A tyrosine stood out at this site on ribosomal RNA small subunit methyltransferase G from Bacilli, sitting on a helix near the strand that paired with a 67-residue minibinder. All structures and binding effects described here were inferred by computation, not observed.

Target: MTVEWLAEQLKEHNIQLTETQKQQFQTYYRLLVEWNEKMNLTSITDEHDVYLKHFYDSIAPSFYFDFNQPISICDVGAGAGFPSIPLKIMFPQLKVTIVDSLNKRIQFLNHLASELQLQDVSFIHDRAETFGKGVYRESYDVVTARAVARLSVLSELCLPLVKKGGQFVALKSSKGEEELEEANLQLVC

Starting binder: MKVYEIEILNARTMKIVASEEVEIPSDSELKKVDKVTLKLVKEAEKIVPGASLIIIIPVSEKKKKKN

A model of the two together, with the target as the first chain:
């Protein structure tokens, strides 16, 4: 599976990739595999599986929620940038903030955003529970997370960040992906 | 009172598989929202074993969702 497969799948949902977006996904795949050799970003590096399980699944919330507008998104514990970076590629008007407790992931995300030439992205090295108690409380139109580790704590960590009239949206991956990502998640106090 | 609508969708079909409203007195009780969410996810897994989308909406802030 390649970026052309992704383009075909998204076309079924009335979402069209530009040539720039195709190049951004191809660069994303290359950087993800390259950096994953030096740090543990993901267990999924096969090209077919990255396009399906990371890129396509990250975009799937857009089939339900209209991201094609200038709204603010906070992504809690995004890891290698899922779901918010694929959404940002698809919908450049989004204002994306990622909060992650692991500095190495923040380093990857900064490099990724530079290589993809993304605007209006912020990467914050913090714990989610601390971030939600500060000045950013109730500040975001949408709060996202991959529901990877502790489903029992997602609302406690994420709902404080949702502004009046906003919502929380999370993707729950397959059980195998949840177990691996749980080992990397540092959201619980 | 804060009221949240919890929806679990099949990520491939975008159909709602399970849903429930939860009332809590304040943010100190957000664990109750998490408990209901976990229950609904487990129910949805019996019907659709693949990826799911979890959506939580503050109902008191929800005005024009039905059109």
């Amino acid at each position: 599976m390649t970026v052309e497969w992704l383009a075909e799948q998204l076309k079924e949902h009335n979402i069209q990739l530009t040539e720039t977006q195709k190049q951004q996904f191809q660069t994303y795949y290359r950087l993800l595999v390259e950096w994953n050799e030096k740090m543990n970003l993901t267990s999924i590096t096969d090209e077919h599986d990255v396009y399906l399980k990371h890129f396509y699944d990250s975009i799937a919330p857009s089939f339900y929620f209209d991201f094609n507008q200038p709204i603010s998104i906070c992504d809690v514990g995004a890891g290698a940038g899922f779901p918010s970076i694929p959404l940002k590629i698809m919908f450049p008007q989004l204002k994306v903030t990622i909060v992650d407790s692991l500095n190495k992931r923040i380093q990857f995300l900064n490099h990724l955003a530079s290589e993809l030439q993304l605007q209006d992205v912020s990467f914050i090295h913090d714990r989610a529970e601390t971030f939600g108690k500060g000045v950013y409380r109730e500040s975001y139109d949408v709060v996202t997370a991959r529901a990877v580790a502790r489903l029992s704590v997602l609302s406690e960590l994420c709902l404080p960040l949702v502004k009046k009239g906003g919502q929380f949206v999370a993707l729950k991956s397959s059980k195998g992906e949840e177990e691996l990502e749980e080992a990397n998640l540092q959201l619980v106090c | 009172m804060k009221v949240y609508e919890i929806e679990i969708l099949n990520a491939r079909t975008m159909k709602i598989v399970a849903s429930e409203e939860v009332e809590i007195p304040s943010d100190s009780e957000l664990k109750k929202v998490d408990k209901v969410t976990l229950k609904l996810v487990k129910e949805a897994e019996k019907i659709v074993p693949g990826a799911s989308l979890i959506i939580i909406i503050p109902v008191s802030e929800k005005k024009k969702k039905k059109n």

That tyrosine, target Y64, met binder L9, M14 and I55. The binder's third strand made backbone hydrogen bonds with target F168, A170 and K172, while its helix lay along the target from L151 to P160. Each trial mutated the best design so far, the parent.

## Trial 1: L38E

The binder with L38E was a stronger predicted hit than the parent. The helix leucine had rested against target L151, whereas glutamate only grazed L151 and S152. Elsewhere, binder A51 gained contact with target L171, and binder L53 left target V169. These contacts did not readily explain the gain. L38E was carried forward.

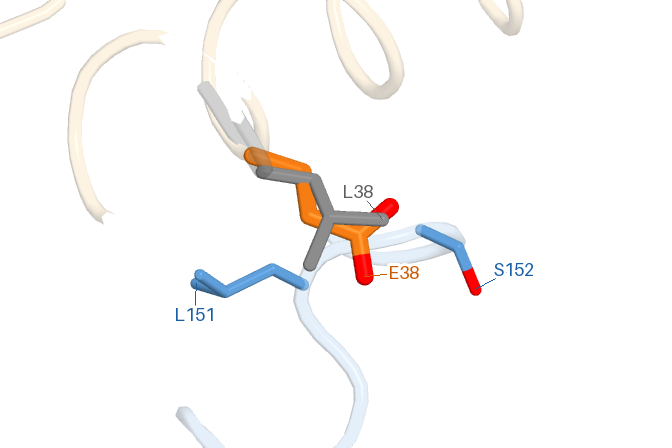
Binder L38E, with the old side chain gray, the new one orange, and target L151 and S152 blue. In every panel, a dashed line is a polar contact in that particular model; the discussion ignores those that don't recur across predictions.

## Trial 2: A51P and P58N

Following A51P and P58N, the target was predicted to be bound far better than by the parent. In the third strand, P58 had simply leaned on target V162. Asparagine hydrogen-bonded to that residue's backbone, lay against target K163 and K164, and paired its main chain with G165 and G166. At loop position 51, proline only brushed target L171, K172 and S173, giving up alanine's firmer contact with L171.

Proline lacks a backbone NH, so replacing it at 58 plausibly extended the strand pairing, though neither mutation was tested alone. Both were kept.

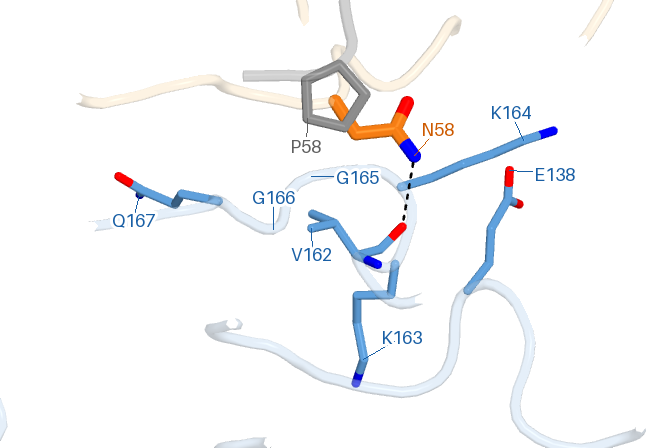
Binder P58N with target E138 and V162 through Q167.

## Trial 3: V41A and L53F

Given V41A and L53F, computed binding stayed level. On the helix, alanine lost most of valine's contact with target L151 and K172. On the strand, phenylalanine kept target L171 but exchanged Y64 for A60 and P61. A loss may have offset a gain, or neither mattered much. The parent stood.

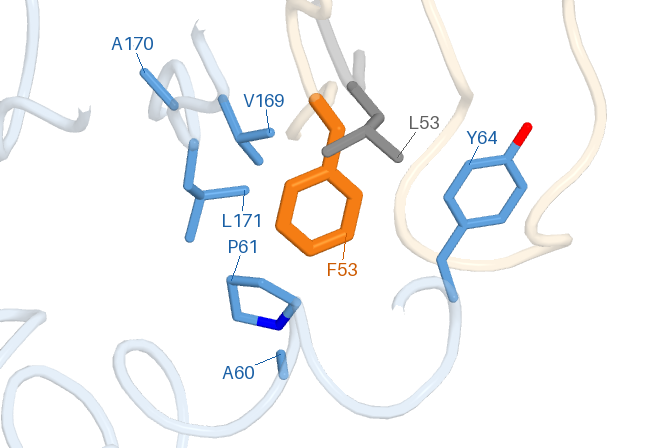
Binder L53F among target A60, P61, Y64 and L171.

## Trial 4: D27E and D34V

With D27E and D34V engineered in, the target was expected to find the binder an equally tight partner. Loop residue 27 kept its salt bridge to target R137. In the helix, valine could not reproduce aspartate's hydrogen bonds to target S155 and instead sat against S152 and E156. The pose shifted, and neither mutation was retained.

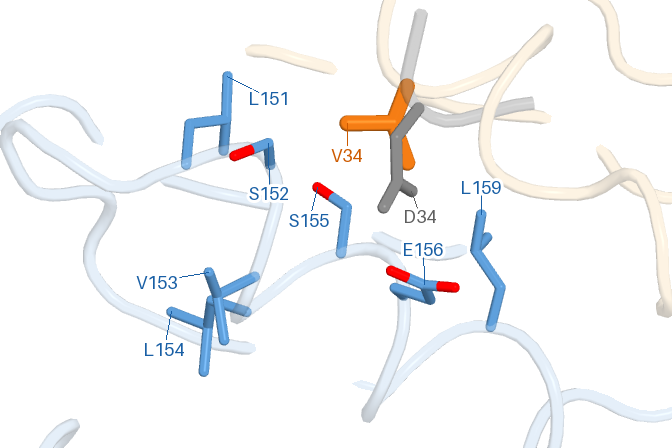
Binder D34V beside target S152, S155 and E156.

## Trial 5: E38R and S52T

With E38R and S52T, the modelled binder appeared to hold the target just as tightly. In the parent, E38 now touched target L151 and S152 and hydrogen-bonded to the S152 backbone; arginine found no lasting contact. Threonine preserved the main-chain bond from position 52 to target K172. New contacts, including a hydrogen bond from binder E7 to target Y64, may have compensated. The parent was unchanged.

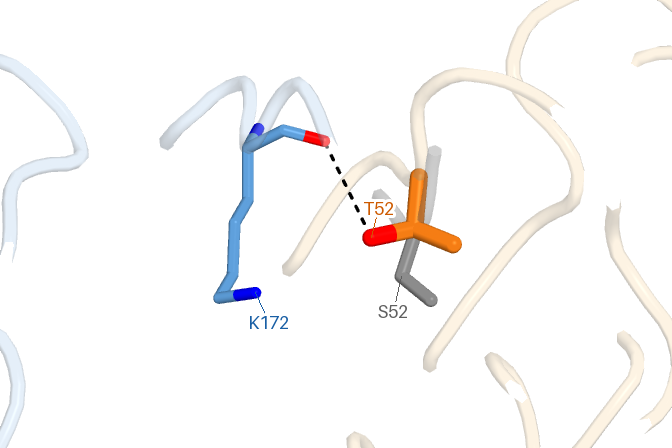
Binder S52T opposite target K172.

## Trial 6: D34A and E45A

The D34A and E45A variant showed predicted binding on par with the parent. These helix mutations removed the hydrogen bonds from D34 to target S155 and the salt bridge from E45 to target K172. The binder repositioned, with A34 against target L151 and binder L30 against target L159 and P160. Those polar contacts seemed replaceable, but the pair was not adopted.

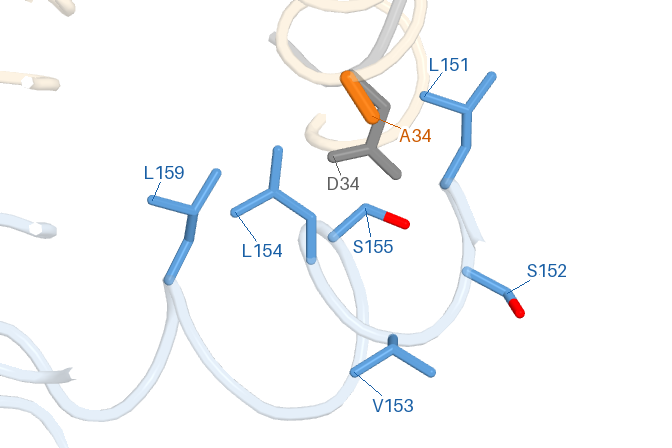
Binder D34A near target L151 through S155.

## Trial 7: I57E and V59K

The binder with I57E and V59K was computed to be a hit comparable to the parent. Glutamate lay against target Q167 as isoleucine had, and loop position 59 made no stable contact either way. Both charges were probably exposed enough to be tolerated. Neither was kept.

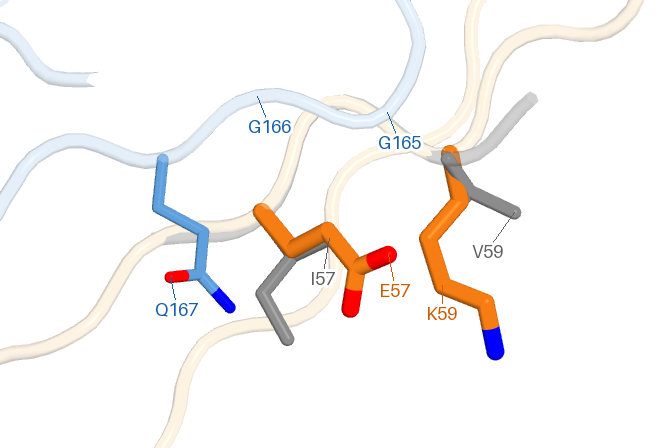
Binder I57E and V59K with target G165, G166 and Q167.

## Trial 8: I54W

After I54W, the target was predicted to be bound as well as by the parent. Isoleucine had fitted against target L151, F168 and K172, its backbone bonded to A170. Tryptophan instead met target P61, P83 and V169 through L171 in a shifted pose, and binder S52 lost its bond to target K172. The large ring apparently rearranged the interface without net benefit, so isoleucine stayed.

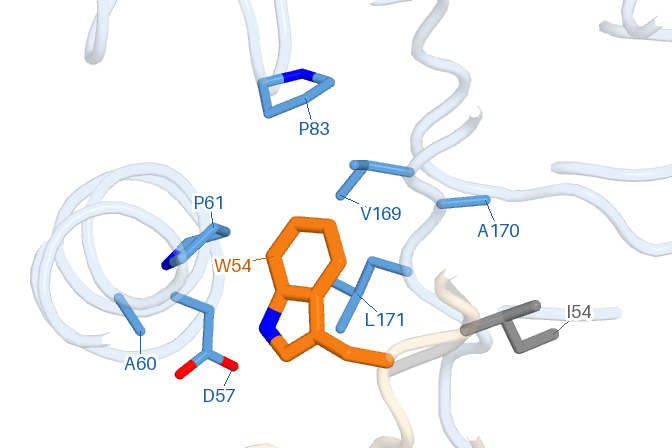
Binder I54W, with the old binder overlaid on the new pose, near target P61, P83 and V169 through L171.

## Trial 9: E45D

Modelled binding held steady given E45D. The shorter acid still formed the salt bridge from the helix to target K172, suggesting that reach was not limiting. The parent kept glutamate.

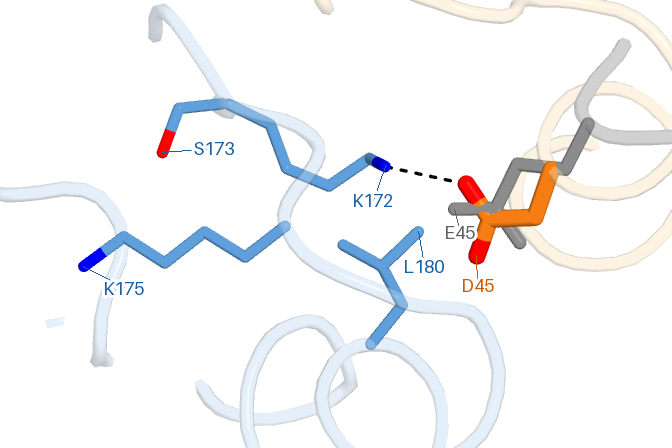
Binder E45D with target K172, S173, K175 and L180.

## Trial 10: A11S and I54W

Introducing A11S and I54W made the binder neither a tighter nor a looser partner in the prediction. Loop residue 11 lost its backbone hydrogen bond to target Y64 and just reached L171. Tryptophan again met target P61 in a shifted pose. The strand pairing slipped by a residue, with binder L53 and I55 now bonding to target K172 and A170. Both mutations were set aside.

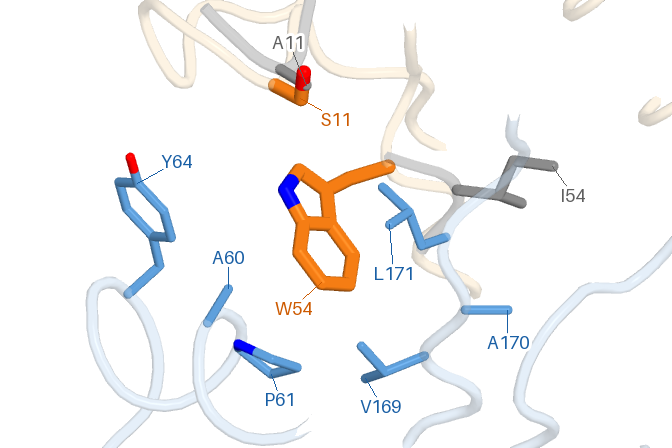
Binder I54W and A11S, with the old binder overlaid on the new pose, near target P61, Y64, A170 and L171.

## Trial 11: K31T

With K31T, the binder appeared just as tight in the model. The helix lysine had hydrogen-bonded to the backbone of target S152, while the shorter threonine only skimmed S155. Binder L30 gained contact with target L159, perhaps making up the difference. K31 remained.

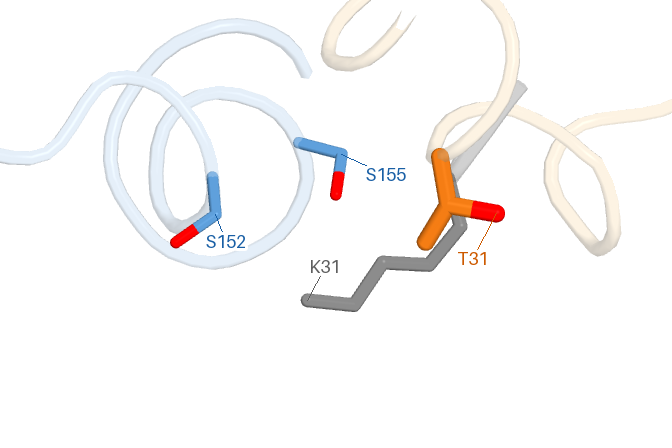
Binder K31T beside target S152 and S155.

## Trial 12: D27E

The D27E variant was expected to bind on par with the parent. Either acid bridged to target R137 while sitting near the like charge of target E138, so the extra length presumably left that balance intact. The mutation was not kept.

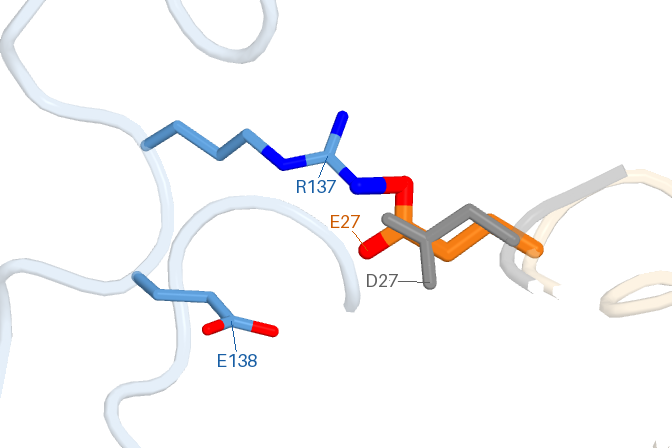
Binder D27E with target R137 and E138.

## Trial 13: A11L and D34G

The binder with A11L and D34G was a stronger computed hit than the parent. Leucine lost the loop's backbone bond to target Y64 and lightly touched A60 and L171. Glycine shed aspartate's packing against target S152, L154 and S155, but hydrogen-bonded to S155 through its backbone. Binder Y4 and L9 regained contact with target L159 and Y64, respectively.

Having no side chain at 34 may have let the helix settle in a way that valine and alanine did not, but the contribution of A11L could not be separated. Both were carried forward.

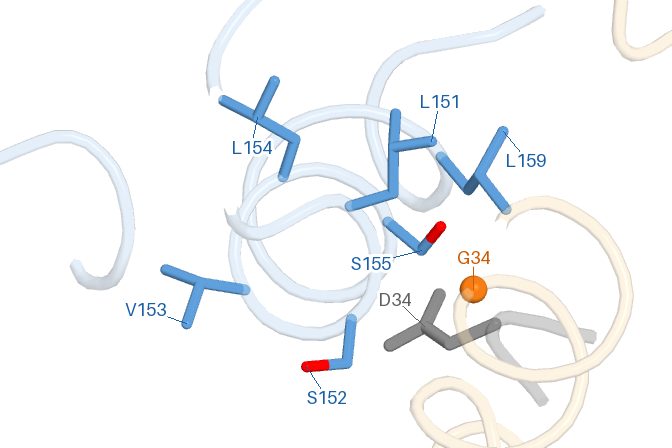
Binder D34G with target L151 through S155 and L159.

## Trial 14: E7R and K35R

Following E7R and K35R, the target was predicted to be held as well as by the new parent. R7, on the first strand, made glancing contact with target Y64 where glutamate had made no steady one. On the helix, R35 lost lysine's faint touch on target S152. Both positions looked peripheral, and the parent stood.

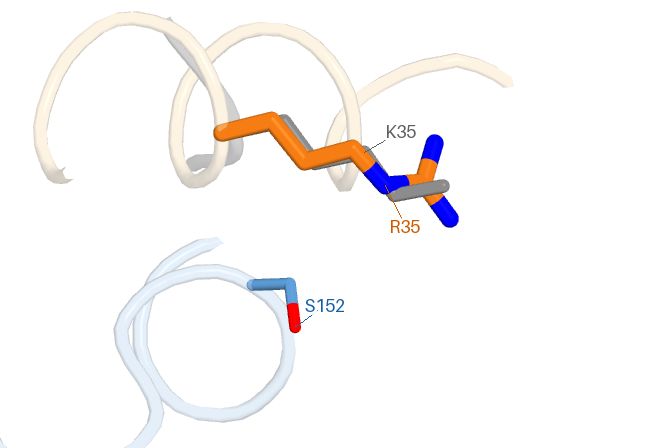
Binder K35R near target S152.

## Trial 15: K39R and I57Q

Given K39R and I57Q, computed binding stayed level. Helix position 39 had no persistent target contact with either residue, and glutamine at 57 rested on target Q167 just as isoleucine and glutamate had. Neither mutation was retained.

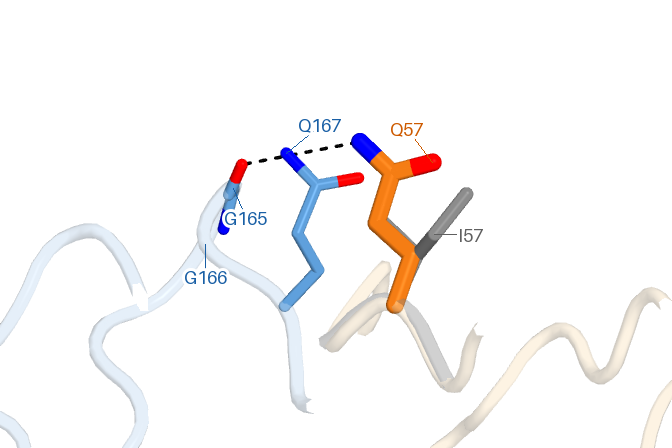
Binder I57Q with target G165, G166 and Q167.

## What the target wanted

The best design carried A11L, D34G, L38E, A51P and P58N. It was predicted to bind far better than the start, with a confidently modelled interface.

Final binder: MKVYEIEILNLRTMKIVASEEVEIPSDSELKKVGKVTEKLVKEAEKIVPGPSLIIIINVSEKKKKKN

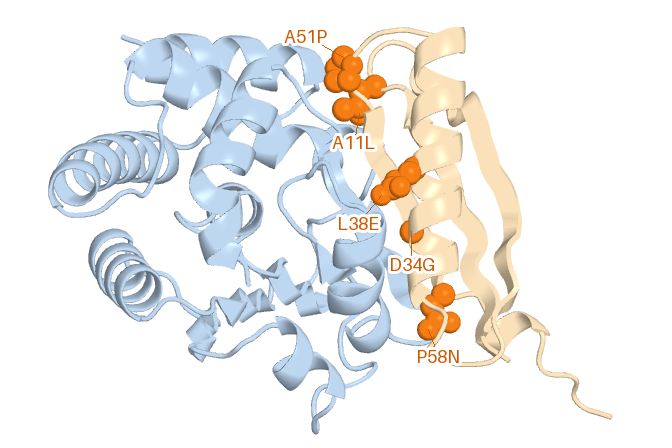
The final complex, with the target pale blue, the binder pale orange and the side chains changed from the start as orange spheres.

The predictions favored a binder strand whose backbone at 52, 54 and 56 paired with target K172, A170 and F168, extended by asparagine at 58 to G165 and G166. Aliphatic side chains at binder 53 through 56 covered target P61, Y64, F65, L151 and L159, helped by binder L9 and M14 at the tyrosine. On the helix, the favored design had hydrophobic residues at 30, 33 and 41, glycine at 34 (introduced with L11), and glutamate at 38 bonding to the target backbone at L151 and S152. Either acid at binder 27 suited target R137.

The predictions argued against keeping proline at binder 58, although that evidence came from a paired mutation. Tryptophan at 54 disturbed the strand pairing for no gain, and changing charges around the rim brought no predicted advantage.